Q: The target is a putative acyl carrier protein from Leptospira.

Target sequence: MKCLEKTNLSIGTENGGRSLLITLFFIVFTVYEGWSKNRKIEKVFSGRMKLDAKSFYENYFKSLNIPEEVVIDIMEILEKYLDADLSRISDEDDFSKNLSFFWKFDSMADVEIILAIEDKFNIKIENNEALNTTKLKDLVILVWKKIQDKNDKNSNE

Starting nanobody, numbered sequentially along the chain: QVQLVESGGGLAQAGGSLRLSCAASGRTSSIYAMAWFRQPPGKEREFVAAGKGLGWITYYADSVKGRFTISRDNAKNTVYLQMNSLKPEDTAVYYCAAADTRTRSGRIEFDYWGQGTQVTVSS

Folding the sequences together gives this model.
């Protein structure tokens, strides 16, 4: 007999009054997590100017000869899966360091971001390439390199 | 096939520090996560620390949080375990492990293992 299974079922299947209380705690917890995430975003980005998409591109990536649309598409994917306004992000911000708090709110976002990028640009990112990438700048450079590698293979056919 | 080789184990005094290294070779392009496990004398192997995926997402066992740091060289297939404030209960064979599966469940299955390096902490 599996006592642990019965205990888990009891927690999850009790009367409507307890289900309402569990639902209420979930709503409060969700609001608290939203405040906690926003506080960390403000702490990290405090004192920075918001940039529109064109200014962001010109400040950080135009000199690298990376197409504007590639940069914008990556940023849209990041904002979607990190669920955050990144208009104050810098190319030197680091997802293993000052941005590592994002992973505490969604532990699967790293996989979803890579898959979305692969789907958007019809490219393949090797597992170790993703593993070795922590700064925003390096992610954009990696993606552009994979796009160029794909285009070069198609040209040589 | 991925090959993992640990180094840097040895004898330390309580309160001391050691740094373990794990070098990966072979089909390293497939590696998505690297981790440290340990097996204390007479006990089962237990998780210590891991790093995975985009942004080097790190996880630590509660017993080592704040004392141990998993890190890597950006240009290399090498992972490190910096062990500070060592305690006699940290005495174990330390194993490096690697995984090549992106998983959506948050559970990482480690298929590649090193042979281990002994860490002994005297009181």
């Amino acid at each position: 007999m599996k006592c642990l299974e019965k205990t888990n079922l009891s927690i999850g299947t009790e009367n409507g009054g307890r289900s309402l209380l569990i639902t209420l705690f979930f709503i409060v917890f969700t609001v608290y997590e939203g405040w906690s995430k926003n506080r960390k975003i403000e702490k990290v980005f405090s004192g920075r100017m918001k940039l529109d998409a064109k200014s962001f591109y010109e400040n950080y990536f135009k000199s690298l000869n990376i197409p504007e649309e590639v940069v914008i598409d990556i940023m849209e994917i990041l904002e979607k899966y990190l669920d955050a306004d990144l208009s104050r992000i810098s190319d030197e911000d680091d997802f293993s360091k000052n941005l590592s708090f994002f992973w505490k709110f969604d532990s699967m976002a790293d996989v979803e971001i890579i898959l979305a990028i692969e789907d958007k640009f019809n490219i393949k990112i090797e597992n170790n390439e993703a593993l070795n990438t922590t700064k925003l700048k390096d992610l954009v450079i990696l993606v552009w390199k994979k796009i160029q590698d794909k285009n070069d293979k198609n040209s040589n056919e | 096939q991925v090959q993992l080789v640990e180094s840097g184990g040895g004898l330390a005094q309580a309160g001391g520090s050691l740094r373990l290294s794990c070098a990966a070779s072979g089909r390293t392009s497939s590696i998505y996560a690297m981790a440290w496990f340990r097996q204390p004398p007479g006990k089962e192997r237990e998780f210590v620390a891991a790093g995975k995926g985009l942004g080097w997402i790190t996880y630590y066992a509660d017993s080592v949080k704040g004392r141990f740091t998993i890190s890597r060289d950006n240009a290399k297939n090498t992972v490190y375990l910096q062990m500070n404030s060592l305690k006699p209960e940290d005495t174990a064979v330390y194993y490096c492990a690697a995984a090549d599966t992106r998983t959506r469940s948050g559970r990482i299955e480690f298929d590649y293992w090193g042979q281990g390096t002994q860490v002994t902490v005297s009181s």

A: All structures and binding effects here are computed predictions, and none has been measured.

Q: What does R104Y do in the nanobody's CDR3?

A: It is predicted to be very harmful. The arginine rests against the target's M108, and with tyrosine there the calculation finds no reliable binding arrangement. That leaves no new contacts to explain the loss. The starting nanobody remains the best design so far.

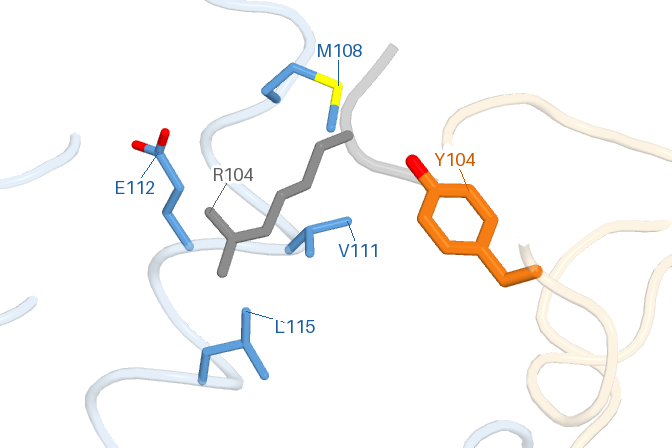
R104Y overlaid on the earlier pose near target M108, V111, E112 and L115, with the old side chain gray, the new one orange and target residues blue. In every panel, a dashed line is a polar contact in that particular model; a bond that most other predictions lack is treated as absent in the text.

Q: What about G106S, in the same loop?

A: The calculation favors it, and this candidate becomes the best design so far. The glycine only grazes the target's M108, and the serine makes no lasting contact. Elsewhere, the binder's Y32 gains contact with target I114, while its G55 loses a backbone hydrogen bond to target S96. Serine allows fewer backbone shapes than glycine and may steady the loop, but the contacts give no direct explanation.

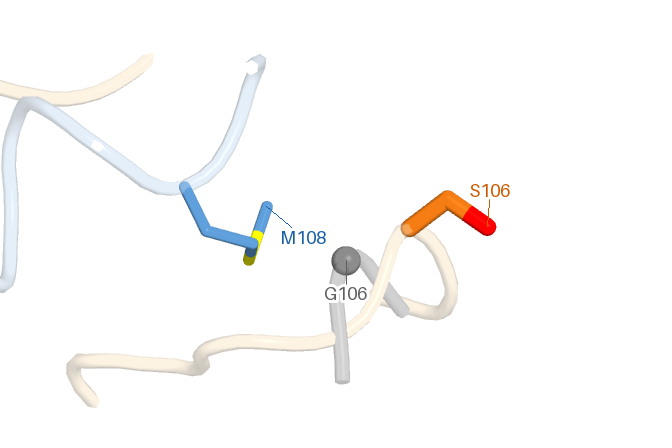
G106S beside target M108.

Q: With S106 in place, how does I31Q in CDR1 fare?

A: It is strongly disfavored and is not kept. The binder's I31 forms a backbone-to-backbone hydrogen bond with target N128, whereas the glutamine candidate has no dependable pose. Glutamine has the same backbone groups, so the branched, nonpolar isoleucine may matter for holding the loop in shape.

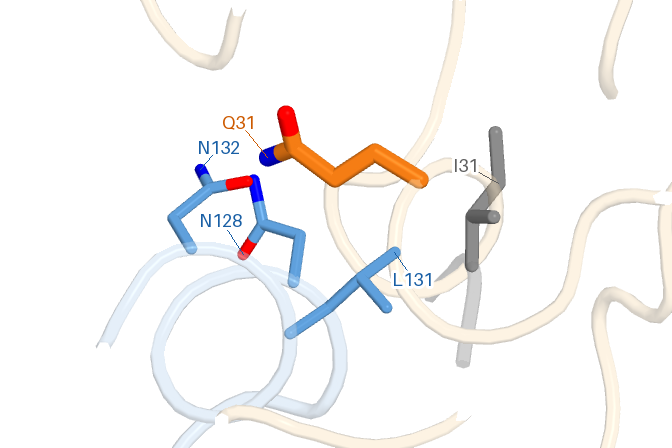
I31Q overlaid on the earlier pose near target N128, L131 and N132.

Q: And G53W, in CDR2?

A: This replacement is predicted to be very harmful, so glycine stays. The binder's G53 lies just within reach of the target's D110, A130 and L131. With tryptophan, no convincing complex emerges. A plausible reading is that the loop passes too close to the target to fit a large ring here.

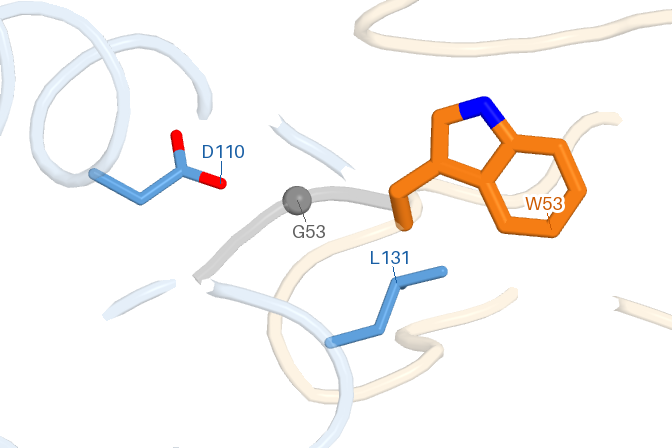
G53W with target D110 and L131.

Q: What happens next door, with L54F?

A: It is predicted to be helpful. The leucine sits against the target's I113, I114 and T133. Phenylalanine keeps these partners and also reaches target F95, W103, D110, A130 and L139. The broad aromatic ring appears to fill a largely hydrophobic pocket more completely. The binder's Y32 loses its contact with target I114, and its R104 leaves target M108, but the balance is favorable. The best design so far now carries G106S+L54F.

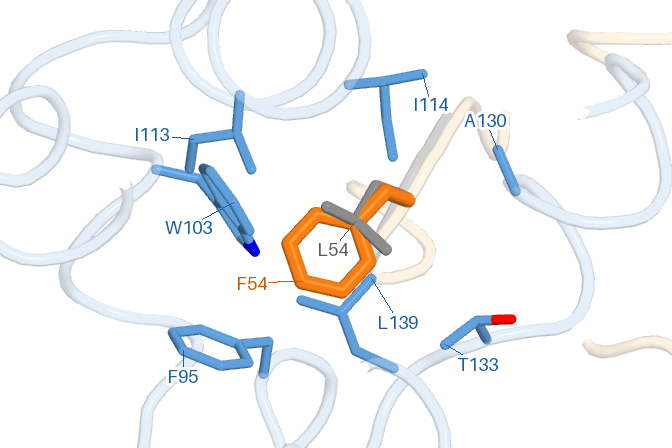
L54F among target F95, W103, I113, I114, A130, T133 and L139.

Q: What does R104Y do on this background?

A: Here the calculation favors it, and it joins the best design so far. The arginine now forms a salt bridge with the target's E112. Tyrosine gives that up and lies against target V111, a nonpolar surface that suits a ring.

The same replacement is strongly disfavored in the starting nanobody, so its value depends on context. Perhaps the rest of the interface now holds the pose well enough to do without the arginine. These candidates cannot tell us whether S106, F54 or both make the difference.

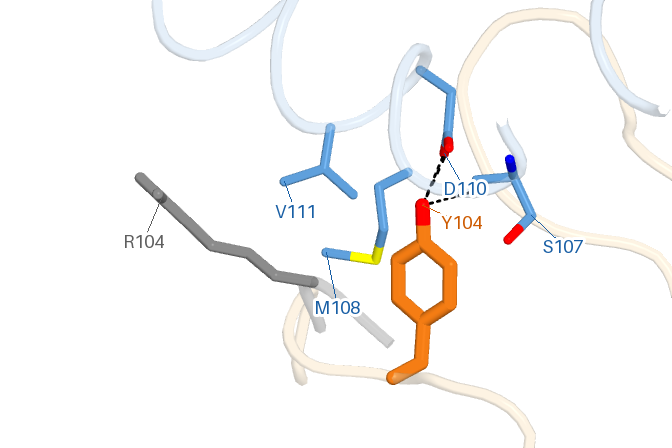
R104Y with the old binder overlaid on the new pose, near target S107, M108, D110 and V111.

Q: Back in CDR2, what is the effect of G55Y?

A: The predicted effect is very harmful, and the candidate is dropped. The binder's G55 makes a backbone-to-backbone hydrogen bond with target T133, and with tyrosine the model cannot place the nanobody reliably. Glycine permits tight turns and close approaches, either of which a bulky ring could spoil.

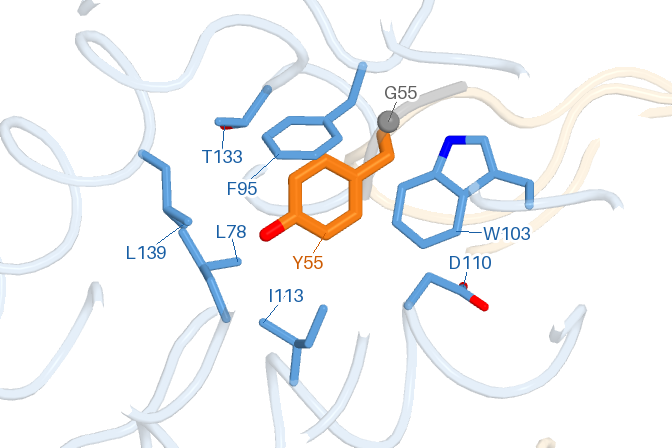
G55Y overlaid on the earlier pose near target L78, F95, W103, D110, I113, T133 and L139.

Q: How about T101S in CDR3?

A: It is predicted to be harmless, with no clear gain. Neither threonine nor serine keeps a stable contact with the target. The replacement retains the hydroxyl and removes a methyl group that the interface apparently does not use. The best design so far keeps T101.

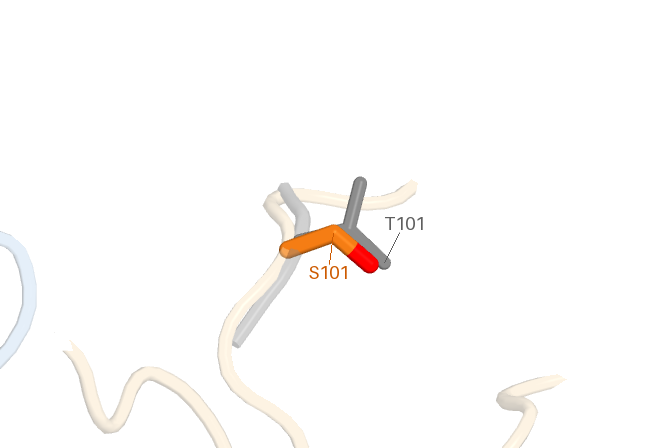
T101S, with no target residue close enough to be drawn.

Q: What does the calculation make of G53L?

A: It strongly disfavors it. Where glycine only brushes the target, leucine presses against target D110, V111, A130 and L131, and the pose shifts. The binder's G55 gains a backbone hydrogen bond to target L131, but CDR1 loses its backbone bonds from S29 to target N127 and from I31 to target N128. The hydrogen bond from binder Y32 to target D110 goes too.

Added contact at one position can thus cost good contacts elsewhere. Together with the tryptophan result, this suggests that position 53 has little room for a side chain, and glycine stays.

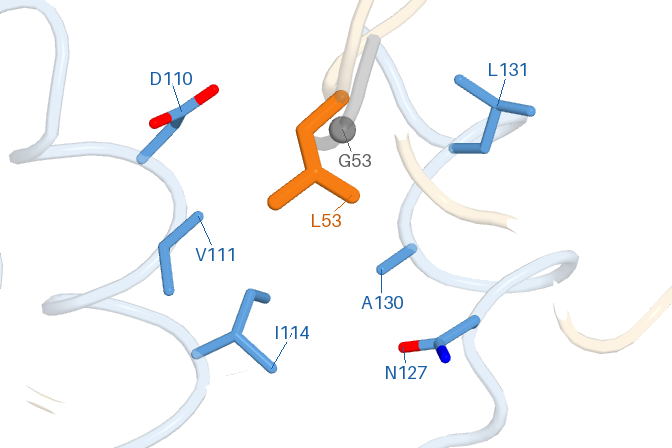
G53L among target D110, V111, I114, N127, A130 and L131.

Q: How does Y32R in CDR1 turn out?

A: A large loss in binding is predicted, so the tyrosine is retained. It hydrogen-bonds to the target's D110 and rests against target V111 and N127. Arginine keeps only the N127 contact, and the binder's R102 also loses touch with target V111. Although a positive charge might seem a good match for D110, no salt bridge appears. The site seems to suit a rigid ring that covers V111 while positioning a hydroxyl.

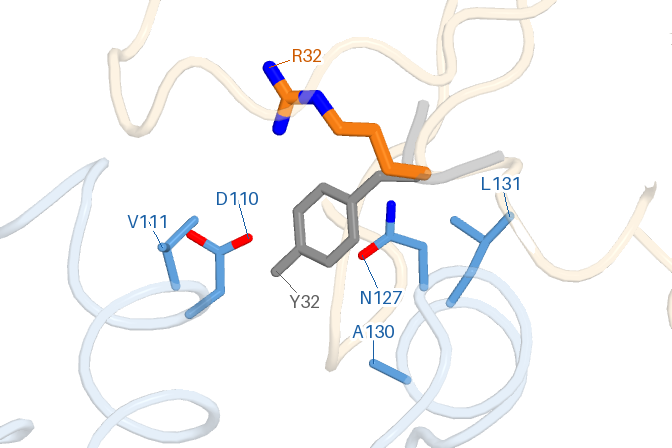
Y32R with target D110, V111, N127, A130 and L131.

Q: And R107K, in the nanobody's CDR3?

A: The calculation is indifferent to it. Neither residue engages the target consistently, and both are positively charged, so little changes at the interface. The best design so far keeps its arginine.

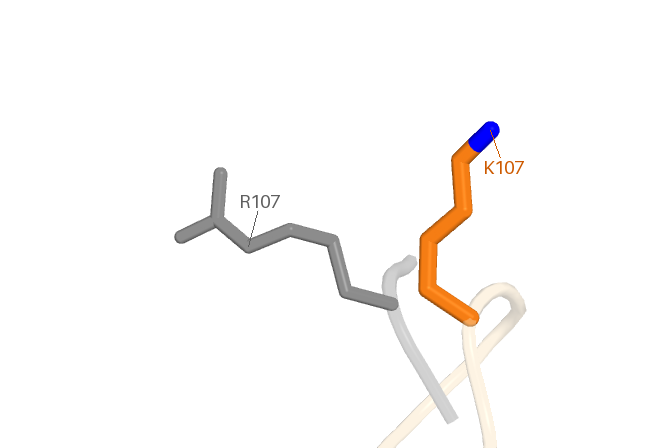
R107K, with no target residue near enough to be shown.

Q: What does I57F do in CDR2?

A: It is predicted to be very harmful and is not carried forward. The isoleucine nestles against the target's W103 and D110. Phenylalanine still meets W103 but trades D110 for target S107. The ring may be too large or too flat to sit where isoleucine does, even though the same side chain is favored at binder position 54.

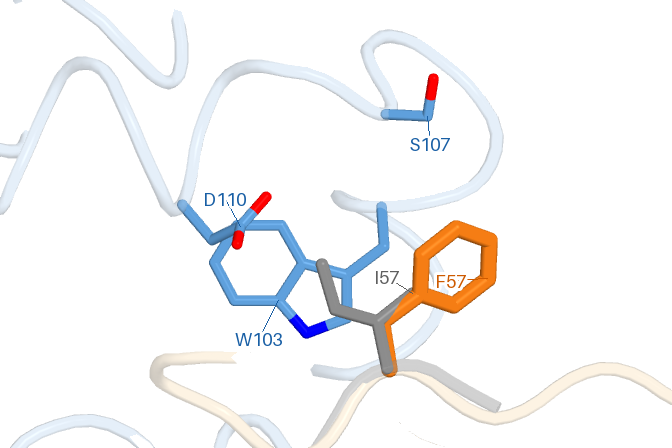
I57F with target W103, S107 and D110.

Q: What about S29L in CDR1?

A: This candidate is strongly disfavored, and serine stays. The backbone hydrogen bonds from position 29 to the target's N127 and N128 survive, and the binder's T28 even adds a backbone bond to N128. The contacts therefore do not explain the result. One possibility is that a larger, greasy side chain is poorly suited to this polar stretch of the target.

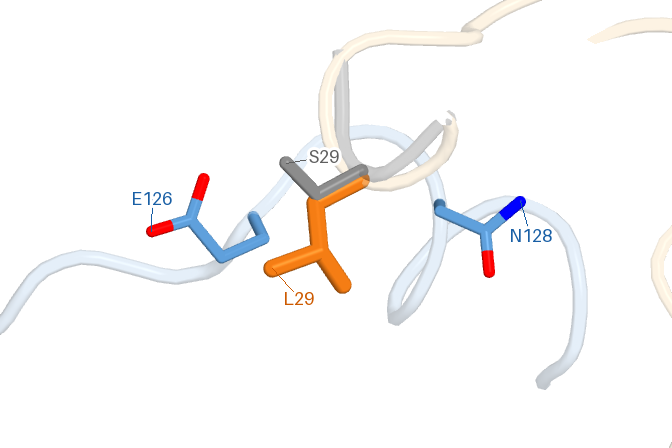
S29L beside target E126 and N128.

Q: How does I57V compare with the best design so far?

A: It is predicted to be harmless, but no better, so isoleucine stays. Valine keeps the contacts with target W103 and D110 and adds target S107. The binder's G55 gains a backbone hydrogen bond to W103 and its Y59 meets target S107, while its S29 loses the backbone bond to target N127. Valine is branched like isoleucine and only a little smaller, which may let it do the same job.

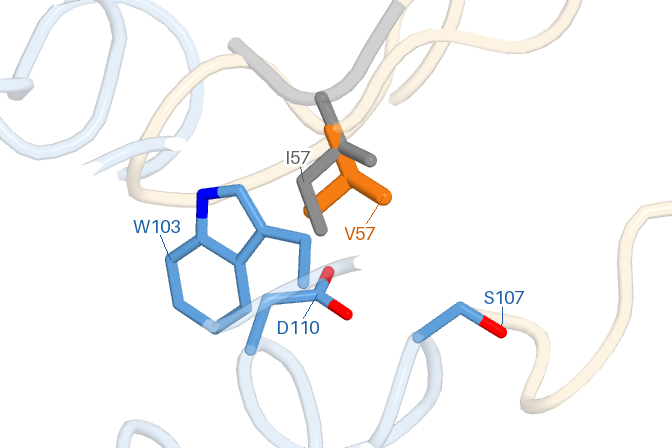
I57V with target W103, S107 and D110.

Q: And I57P?

A: The calculation disfavors it, though less severely than phenylalanine, and it is not kept. Like isoleucine, proline touches the target's W103 and D110. The changes seen with valine at binder G55, Y59 and S29 recur, so they are unlikely to be the cause. In addition, Y59 hydrogen-bonds to the backbone of target S107, and the binder's F54 loses contact with target D110. Proline restricts the backbone and lacks an amide hydrogen, so it may disturb how CDR2 presents F54.

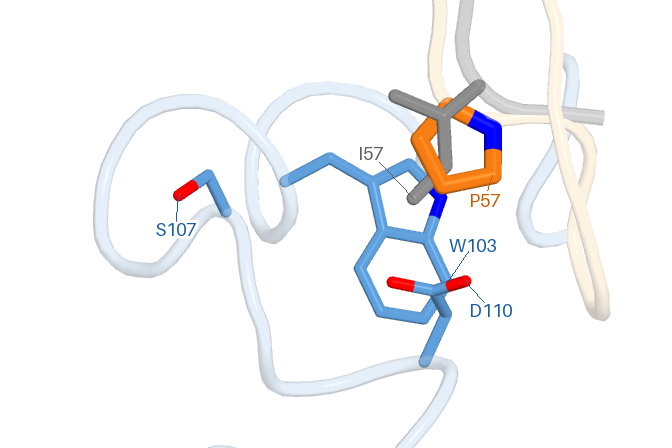
I57P with target W103, S107 and D110.

Q: Which design is best overall?

A: The one carrying L54F+R104Y+G106S, which the calculation favors by a wide margin over the start and places on the target with confidence.

Final sequence: QVQLVESGGGLAQAGGSLRLSCAASGRTSSIYAMAWFRQPPGKEREFVAAGKGFGWITYYADSVKGRFTISRDNAKNTVYLQMNSLKPEDTAVYYCAAADTRTYSSRIEFDYWGQGTQVTVSS

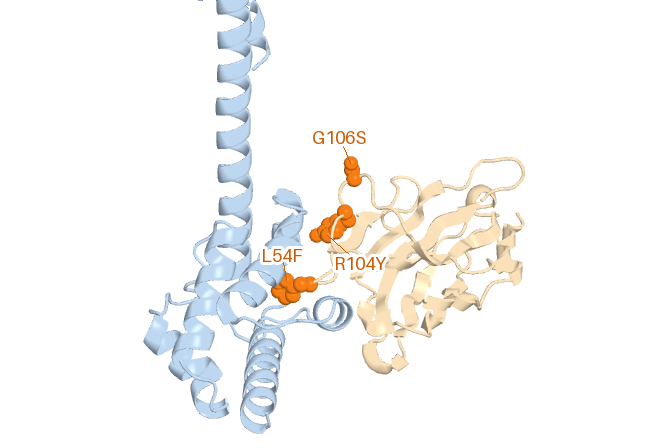
The whole final complex, with the target pale blue, the binder pale orange and the side chains that differ from the start as orange spheres.

Q: What does this target want from a binder?

A: The predictions favor an aromatic side chain at binder position 54, in the pocket lined by target F95, W103, I113, I114, T133 and L139. Around it, they favor glycine at 53 and 55 and a branched aliphatic residue, isoleucine or valine, at 57. In CDR1 they favor S29 and I31, whose backbones pair with the target's N127 and N128 segment, and Y32, which bonds to target D110 and covers V111.

Other modelled contacts are never probed by a replacement. The binder's K52 and R102 form salt bridges with target D110 and E118, respectively. Its S30, D100 and R102 hydrogen-bond to target N127, its W56 and framework R72 lie against target L131, and its R72 and N74 bond to target N132.

In CDR3, the calculation favors serine at 106, and tyrosine at 104 against target V111 on the background that has S106 and F54. Positions 101 and 107 tolerate conservative replacements. The predictions argue against bulk at 53 or 55, phenylalanine or proline at 57, leucine at 29, glutamine at 31 and arginine at 32. Above all, they favor filling the hydrophobic pocket while preserving the close backbone pairing on either side of it.